Student: How does an antibody grip a site made mostly of small, uncharged residues? My target is a stress protein from Synechococcales, and the site is a loop rich in serine and threonine, with a proline and some neighbouring helix.

Target sequence: MEPEPLVCHILLICFTEKTSEAKIAEIWSLFEDLPNGCDGIEGIISVQCGSNNSPEGLSKGFTHSVVVMFDSVAARDAYTGTSTQPAAIKHLALKDVFLPAIKDIIVLDFSPGS

Starting antibody Fv, heavy chain (HC) and light chain (LC): VH: QVQLQESGPGLVAPSQSLSITCTVSGFLLSELAVNWVRQPPGKGLEWLGMIDDGGTTLYNSALKSRLSISKDNSKSQVFLKMNSLHTDDTARYYCARMDRGLFDYWGQGTTVTVSS VL: DIVLTQSPASLSASVGETVTITCRASGNIDYYLAWYQQKQGKSPQLLVYYAKFLADGVPSRFSGSGSGTQYSLKINSLQPDDFGSYYCQHILLPTTFGGGTKLEIK

Co-folded model of the target and the binder:
Amino acid sequence: MEPEPLVCHILLICFTEKTSEAKIAEIWSLFEDLPNGCDGIEGIISVQCGSNNSPEGLSKGFTHSVVVMFDSVAARDAYTGTSTQPAAIKHLALKDVFLPAIKDIIVLDFSPGS
Amino acid sequence: QVQLQESGPGLVAPSQSLSITCTVSGFLLSELAVNWVRQPPGKGLEWLGMIDDGGTTLYNSALKSRLSISKDNSKSQVFLKMNSLHTDDTARYYCARMDRGLFDYWGQGTTVTVSS
Amino acid sequence: DIVLTQSPASLSASVGETVTITCRASGNIDYYLAWYQQKQGKSPQLLVYYAKFLADGVPSRFSGSGSGTQYSLKINSLQPDDFGSYYCQHILLPTTFGGGTKLEIK
Repeated sequence: MEPEPLVCHILLICFTEKTSEAKIAEIWSLFEDLPNGCDGIEGIISVQCGSNNSPEGLSKGFTHSVVVMFDSVAARDAYTGTSTQPAAIKHLALKDVFLPAIKDIIVLDFSPGS
Repeated sequence: QVQLQESGPGLVAPSQSLSITCTVSGFLLSELAVNWVRQPPGKGLEWLGMIDDGGTTLYNSALKSRLSISKDNSKSQVFLKMNSLHTDDTARYYCARMDRGLFDYWGQGTTVTVSS
Repeated sequence: DIVLTQSPASLSASVGETVTITCRASGNIDYYLAWYQQKQGKSPQLLVYYAKFLADGVPSRFSGSGSGTQYSLKINSLQPDDFGSYYCQHILLPTTFGGGTKLEIK
């Protein structure tokens, strides 16, 4: 039996000019809280949030990133939803705070080794 | 730009079969489900069924014996067939894209009248 | 299968009024509810998802609320463009619609 593939869920973020550092910290705490509580997302291995510090000049205006590692495709699907599967409640709650604060976003998912 | 468009026969006799084609653009049928919904004149919306990204179907239990949904991913087309038509099958028939359970894009619908 | 009961089936209201329509589910649906608006002669359009989130471009005078089996759509300060029919949907498969609420100008 092969283990379920991990999924790396990556957000590249550009916040609006009006988004305060306090708002960003609030958003980071919501991401970091995803595995916790009775509504906690099962299958999250790690959540990493931070400012872009790449020196290469190839960031295209994206200033922040969040990386969520899921232990399976099923765990990621339970969080984000699919065509026929709704997103998790904590994903909705995060979206309510997060989306008004951002100007632009890129989302990429991959399984390591693929 | 996401678009869906239904094409159907307009007028059909009772006891015959109905075939409607939904042609989509701006998304892949291999990635998102398409649903069929009908609306009799002056009445509400009734979900008929769906076909998901992998080709699995699910039907309204009251109509299941008369319904068949299929698709051709390469032609970007979804097909609805309904057998043994009755005059109360007269309705506007819609196809709609489903994302996370939500019907976020709808076709304009096509009216089918079942009359002798 | 979940049965959704909308009330009222129809109502009349004037521009500027606030109205509330309801959707009751036959079992707990845990916020998995959407609202659609259908203007006369047009296709339905997604208005509210997951009970409370507004679809893109929907004015803030619309709001959704509720939990468990009881859900509401509130429209503050009605505009002429708001008249039409409203449908709730249980978004888990097998999906179902409420019977609709027709909102007419008084």

Tutor: Such a site offers backbone hydrogen bonds, which demand precise geometry, and small nonpolar surfaces, which demand a close fit. Every structure and binding effect here is computed, not measured. Residues are numbered sequentially along each chain, without an antibody numbering scheme.

Student: Does HC M98R weaken or strengthen the association with the target?

Tutor: It is predicted to weaken it greatly. HC Met98, in CDR-H3, hydrogen bonds through its backbone to target Ser83 and packs against target Thr84. With arginine, no reliable binding arrangement emerges. A charge may be hard to accommodate where a flexible, nonpolar side chain fits.

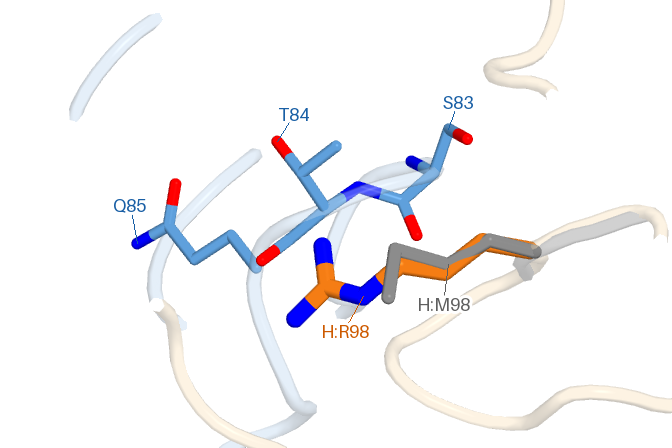
HC M98R, laid onto the earlier design's pose near target Ser83, Thr84 and Gln85, with the old side chain gray, the new one orange and the target blue. These views use one predicted model apiece and draw its polar contacts as dashes; the text follows the consensus of the predictions, so the two can differ.

Student: Is binding preserved with HC R100K?

Tutor: Yes, essentially preserved in the prediction. HC Arg100, also in CDR-H3, rests against target Gly81 and makes backbone-to-backbone hydrogen bonds with target Thr82 and Ser83. Lysine, likewise long and positive, does all the same things. The starting design stays the best so far.

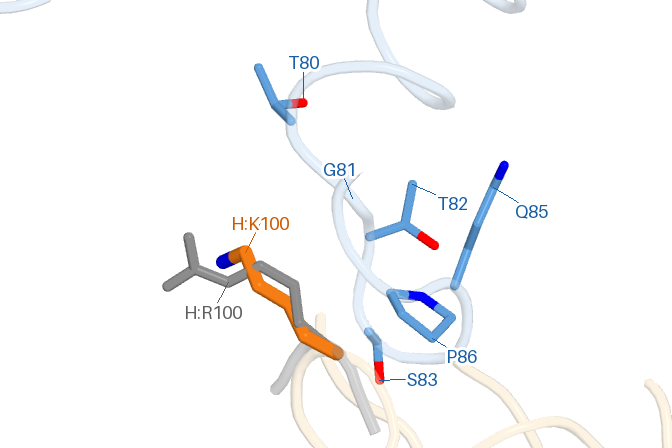
HC R100K beside target Gly81, Thr82 and Ser83.

Student: Is binding diminished by HC D99E?

Tutor: Yes, predicted binding is sharply diminished. HC Asp99 only grazes target Thr82 and Ser83, yet with glutamate the complex cannot be placed with confidence. The charge is unchanged, so I suspect the extra methylene disturbs CDR-H3 between two residues that hydrogen bond to the target.

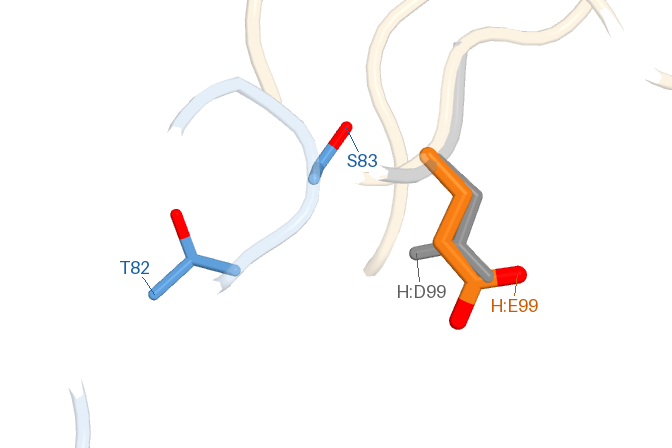
HC D99E, laid onto the earlier design's pose near target Thr82 and Ser83.

Student: Would HC D99Y bind better or worse than the best design so far?

Tutor: Far worse, by the prediction. Replacing the small acid with a large aromatic ring again leaves no trustworthy arrangement. Aspartate's faint contacts with the target don't account for so large an effect.

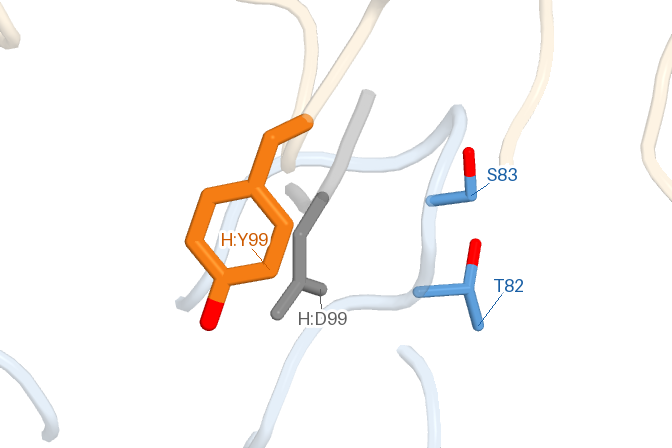
HC D99Y with target Thr82 and Ser83.

Student: Good or bad for binding: LC D30N?

Tutor: Neither, as modelled. LC Asp30, in CDR-L1, just brushes target Ile89, and asparagine has no lasting contact. The charge seems to matter little at this edge of the interface.

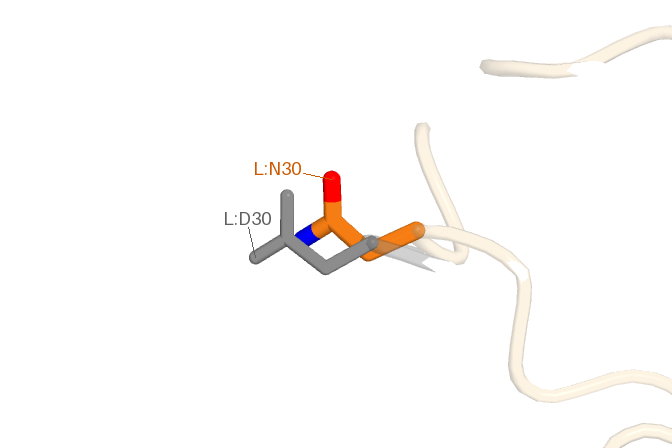
LC D30N, with no target residue close enough to be drawn.

Student: Does LC Y31F weaken or strengthen the association?

Tutor: It is predicted to do neither. LC Tyr31, next along CDR-L1, also skims target Ile89, while phenylalanine makes no consistent contact. The hydroxyl appears dispensable, and neither CDR-L1 mutation is kept.

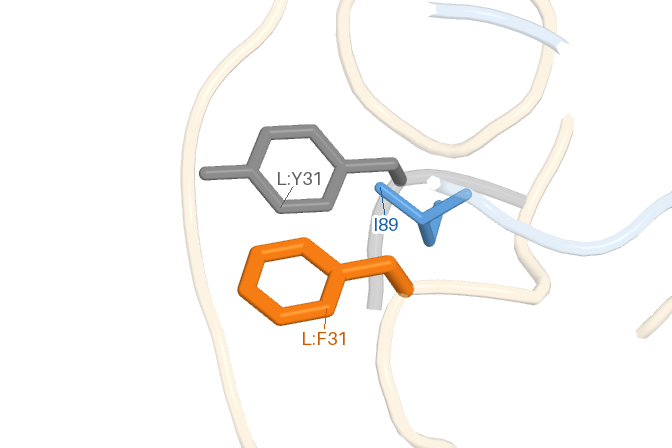
LC Y31F near target Ile89.

Student: Is binding preserved with HC G101A?

Tutor: Preserved and improved, in the prediction. HC Gly101, in CDR-H3, makes a backbone-to-backbone hydrogen bond with target Ser83. Alanine keeps it and adds packing against target Pro86, although LC Ile91 loses its contact with that proline. A methyl group plausibly suits the nonpolar ring, and may also steady the antibody loop. This becomes the best design so far, and we build on it.

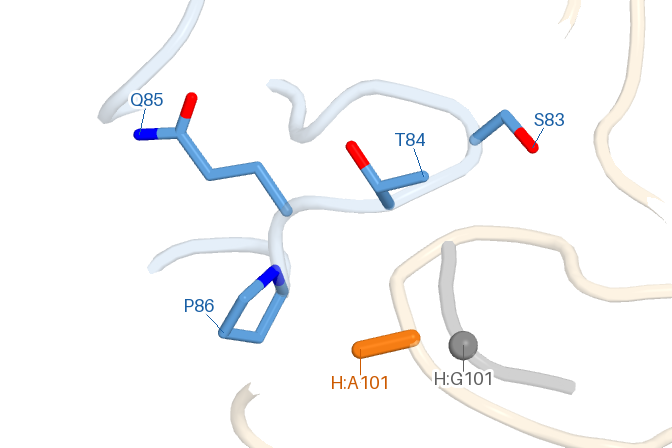
HC G101A beside target Ser83, Thr84, Gln85 and Pro86.

Student: Is binding diminished by HC R100N?

Tutor: No, predicted binding is undiminished, though no better. Asparagine gives up arginine's packing on target Gly81, retains the backbone pairing with target Thr82 and Ser83, and adds hydrogen bonds to the backbone of target Thr80, Thr82 and Gln85. New hydrogen bonds may only repay the cost of taking polar groups out of water. Arginine stays.

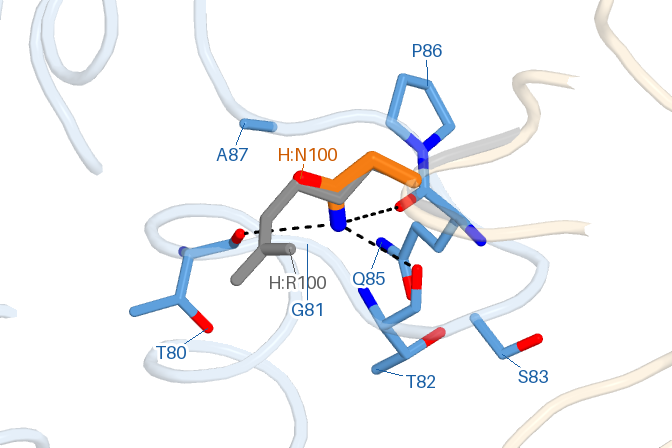
HC R100N among target Thr80, Gly81, Thr82, Ser83 and Gln85.

Student: Would HC D99A bind better or worse than the best design so far?

Tutor: Worse, as computed. Alanine grazes target Thr82 and Ser83 just as aspartate does, but the neighbouring HC Arg100 stops packing on target Gly81. That suggests position 99 influences how the loop sits, and that excess bulk is not the only way to upset it.

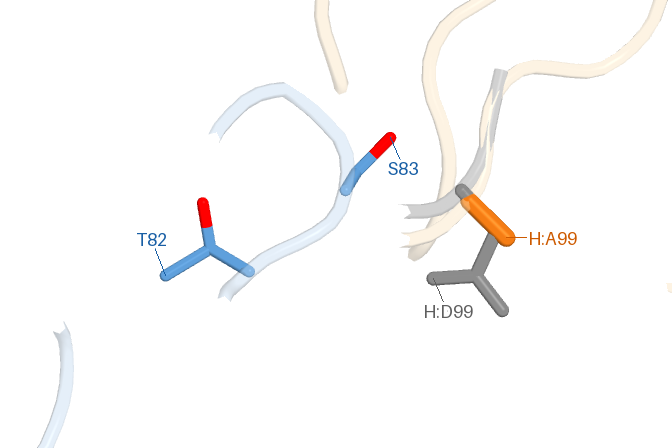
HC D99A near target Thr82 and Ser83.

Student: Good or bad for binding: LC Y32W?

Tutor: Neither good nor bad in the prediction. LC Tyr32, in CDR-L1, lies against target Pro86, and so does tryptophan. Aromatic faces pair well with proline rings, and one ring apparently covers what is available. Tyrosine stays.

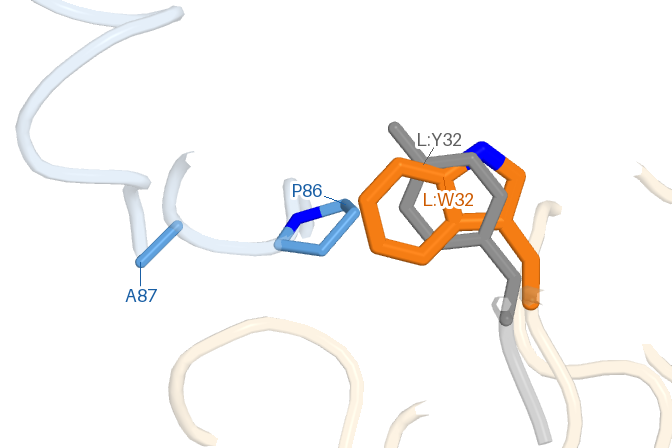
LC Y32W beside target Pro86 and Ala87.

Student: Does HC D99N weaken or strengthen the association?

Tutor: It is predicted to weaken it. Asparagine has nearly aspartate's shape and the same marginal contact with target Thr82 and Ser83, so the contacts offer no explanation. Taken with the glutamate result, it suggests that both the charge and its reach matter.

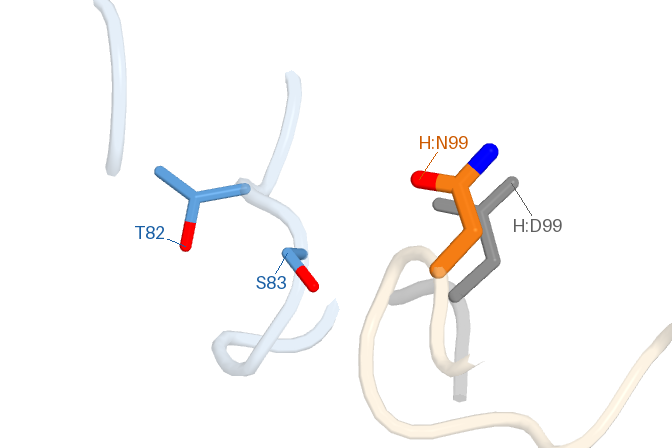
HC D99N near target Thr82 and Ser83.

Student: Is binding preserved with HC R100Q?

Tutor: Yes, modelled binding is essentially unchanged. Glutamine trades the packing on target Gly81 for a hydrogen bond to the backbone of target Thr80. Arginine, lysine, asparagine and glutamine all preserve the backbone pairing with target Thr82 and Ser83, so that is probably this position's main contribution.

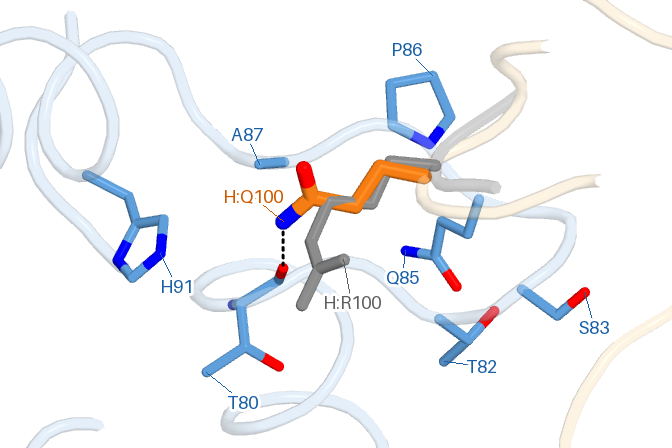
HC R100Q near target Thr80, Thr82, Ser83 and Gln85.

Student: Is binding diminished by HC D99Y now that HC Ala101 is present?

Tutor: Yes, diminished in the prediction. This time the complex can be placed, with tyrosine only skimming target Thr82 and Ser83, as aspartate does. The large ring gains no real packing to offset whatever aspartate provides.

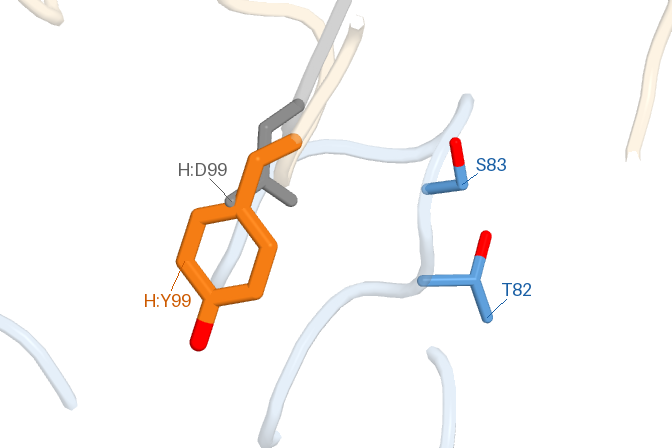
HC D99Y in the HC Ala101 design, near target Thr82 and Ser83.

Student: Would HC D99G bind better or worse than the best design so far?

Tutor: It is expected to bind far worse. The light touch on target Thr82 and Ser83 persists, so again the contacts don't tell us why. Glycine removes the side chain and frees the backbone, which could loosen a loop whose hydrogen bonds need precise alignment.

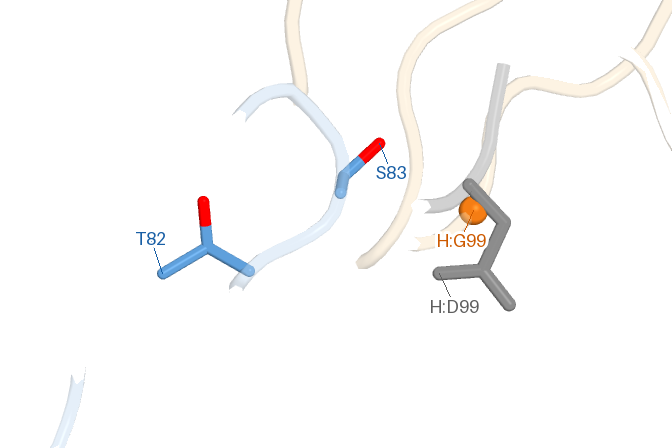
HC D99G near target Thr82 and Ser83.

Student: Good or bad for binding: HC A101L?

Tutor: Bad, as modelled. Leucine keeps alanine's hydrogen bond to target Ser83 and its packing on target Pro86, and also reaches target Thr84. Meanwhile, LC Leu92 loses contact with that proline. I infer a tight space, where a methyl fits but a branched side chain crowds its neighbours. Alanine stays.

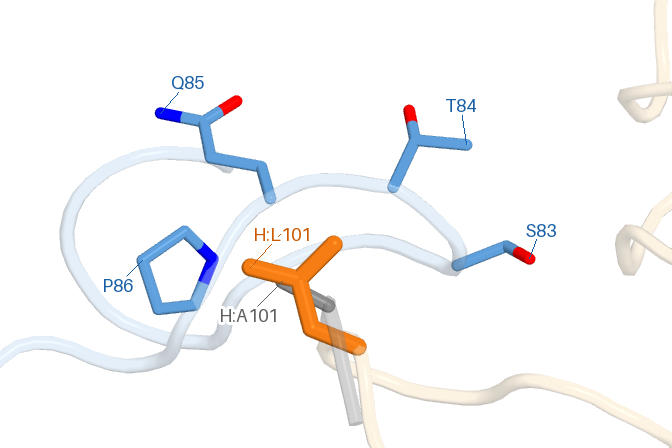
HC A101L beside target Ser83, Thr84, Gln85 and Pro86.

Student: Does HC D99S weaken or strengthen the association?

Tutor: It weakens the predicted association. Serine still brushes target Thr82 and Ser83, but HC Arg100 loses its packing on target Gly81, as it does with alanine at 99. Being small and polar is apparently not enough to replace aspartate.

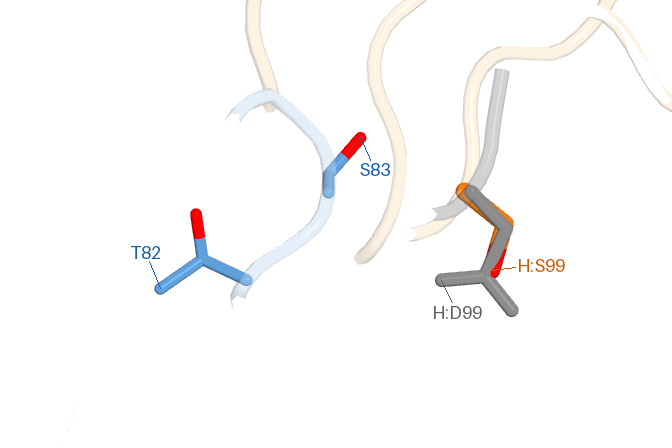
HC D99S near target Thr82 and Ser83.

Student: Is binding preserved with LC Y50R?

Tutor: It is predicted to be preserved and improved. LC Tyr50, in CDR-L2, packs on target Pro86 and Leu92 and hydrogen bonds to the backbone of target Ala87. Arginine keeps that bond and the leucine contact, but exchanges the proline for target Ile89. Nearby, LC Phe53 gains packing on target Ile89 and Ala93, and LC Ile91 returns to target Pro86.

Arginine's flexible stem can lie along nonpolar residues while its tip donates hydrogen bonds, which may let the light chain settle closer against the target helix. No salt bridge appears. This mutation joins HC G101A in the best design so far.

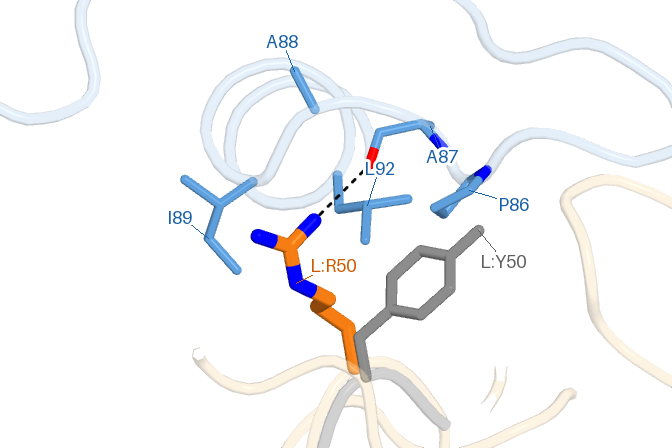
LC Y50R among target Pro86, Ala87, Ile89 and Leu92.

Student: Is binding diminished by HC L32F?

Tutor: No, computed binding is about the same. HC Leu32, in CDR-H1, packs on target Ser83, whereas phenylalanine makes only glancing contact. A small polar serine probably offers little to a larger ring, so leucine stays.

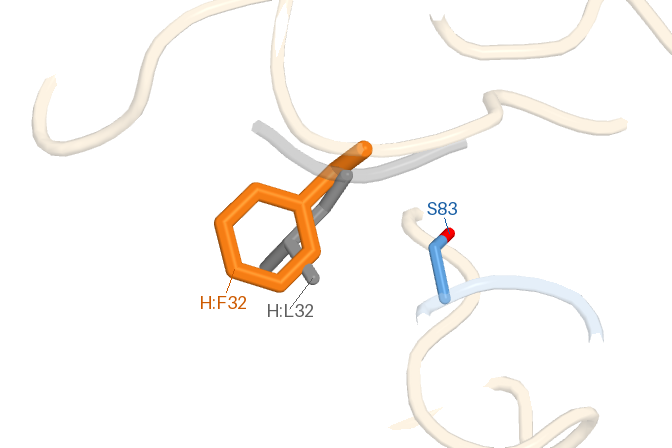
HC L32F near target Ser83.

Student: Which design comes out best overall?

Tutor: The one carrying HC G101A/LC Y50R. It is predicted to bind far better than the starting design, with moderate confidence in the modelled interface.

Its sequence is: VH: QVQLQESGPGLVAPSQSLSITCTVSGFLLSELAVNWVRQPPGKGLEWLGMIDDGGTTLYNSALKSRLSISKDNSKSQVFLKMNSLHTDDTARYYCARMDRALFDYWGQGTTVTVSS VL: DIVLTQSPASLSASVGETVTITCRASGNIDYYLAWYQQKQGKSPQLLVYRAKFLADGVPSRFSGSGSGTQYSLKINSLQPDDFGSYYCQHILLPTTFGGGTKLEIK

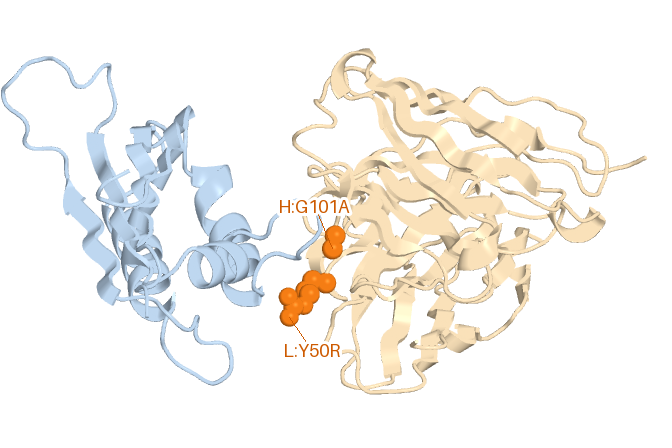
The whole final complex, with the target pale blue, the binder pale orange and the side chains that differ from the start as orange spheres.

Student: So what does this target want from a binder?

Tutor: The predictions favor a precisely shaped CDR-H3 against the target loop. The backbones of HC Ala33, Met98, Arg100 and Ala101 all hydrogen bond to target Ser83, and HC Arg100 also pairs with target Thr82. HC Met98 and Met50 pack on target Thr84. Methionine is favored over arginine at HC 98, and alanine over glycine or leucine at HC 101. HC 100 accepts all the polar side chains tried, charged or neutral. HC 99 favors aspartate over every replacement tried, despite hardly meeting the target.

Target Pro86 suits nonpolar company: HC Ala101, LC Ile91, LC Leu92 and an aromatic ring at LC 32. Toward the helix, the predictions favor arginine at LC 50, bonding to the backbone of target Ala87 and lying along target Ile89 and Leu92. Beside it, LC Phe53 covers those two residues plus target Ala93 and Asp96, and framework LC Tyr49 also meets target Leu92.

The mutations tried at LC 30, LC 31 and HC 32 bring no predicted gain. The changes to avoid, by these predictions, are arginine at HC 98, bulk at HC 101 and the loss of HC Asp99.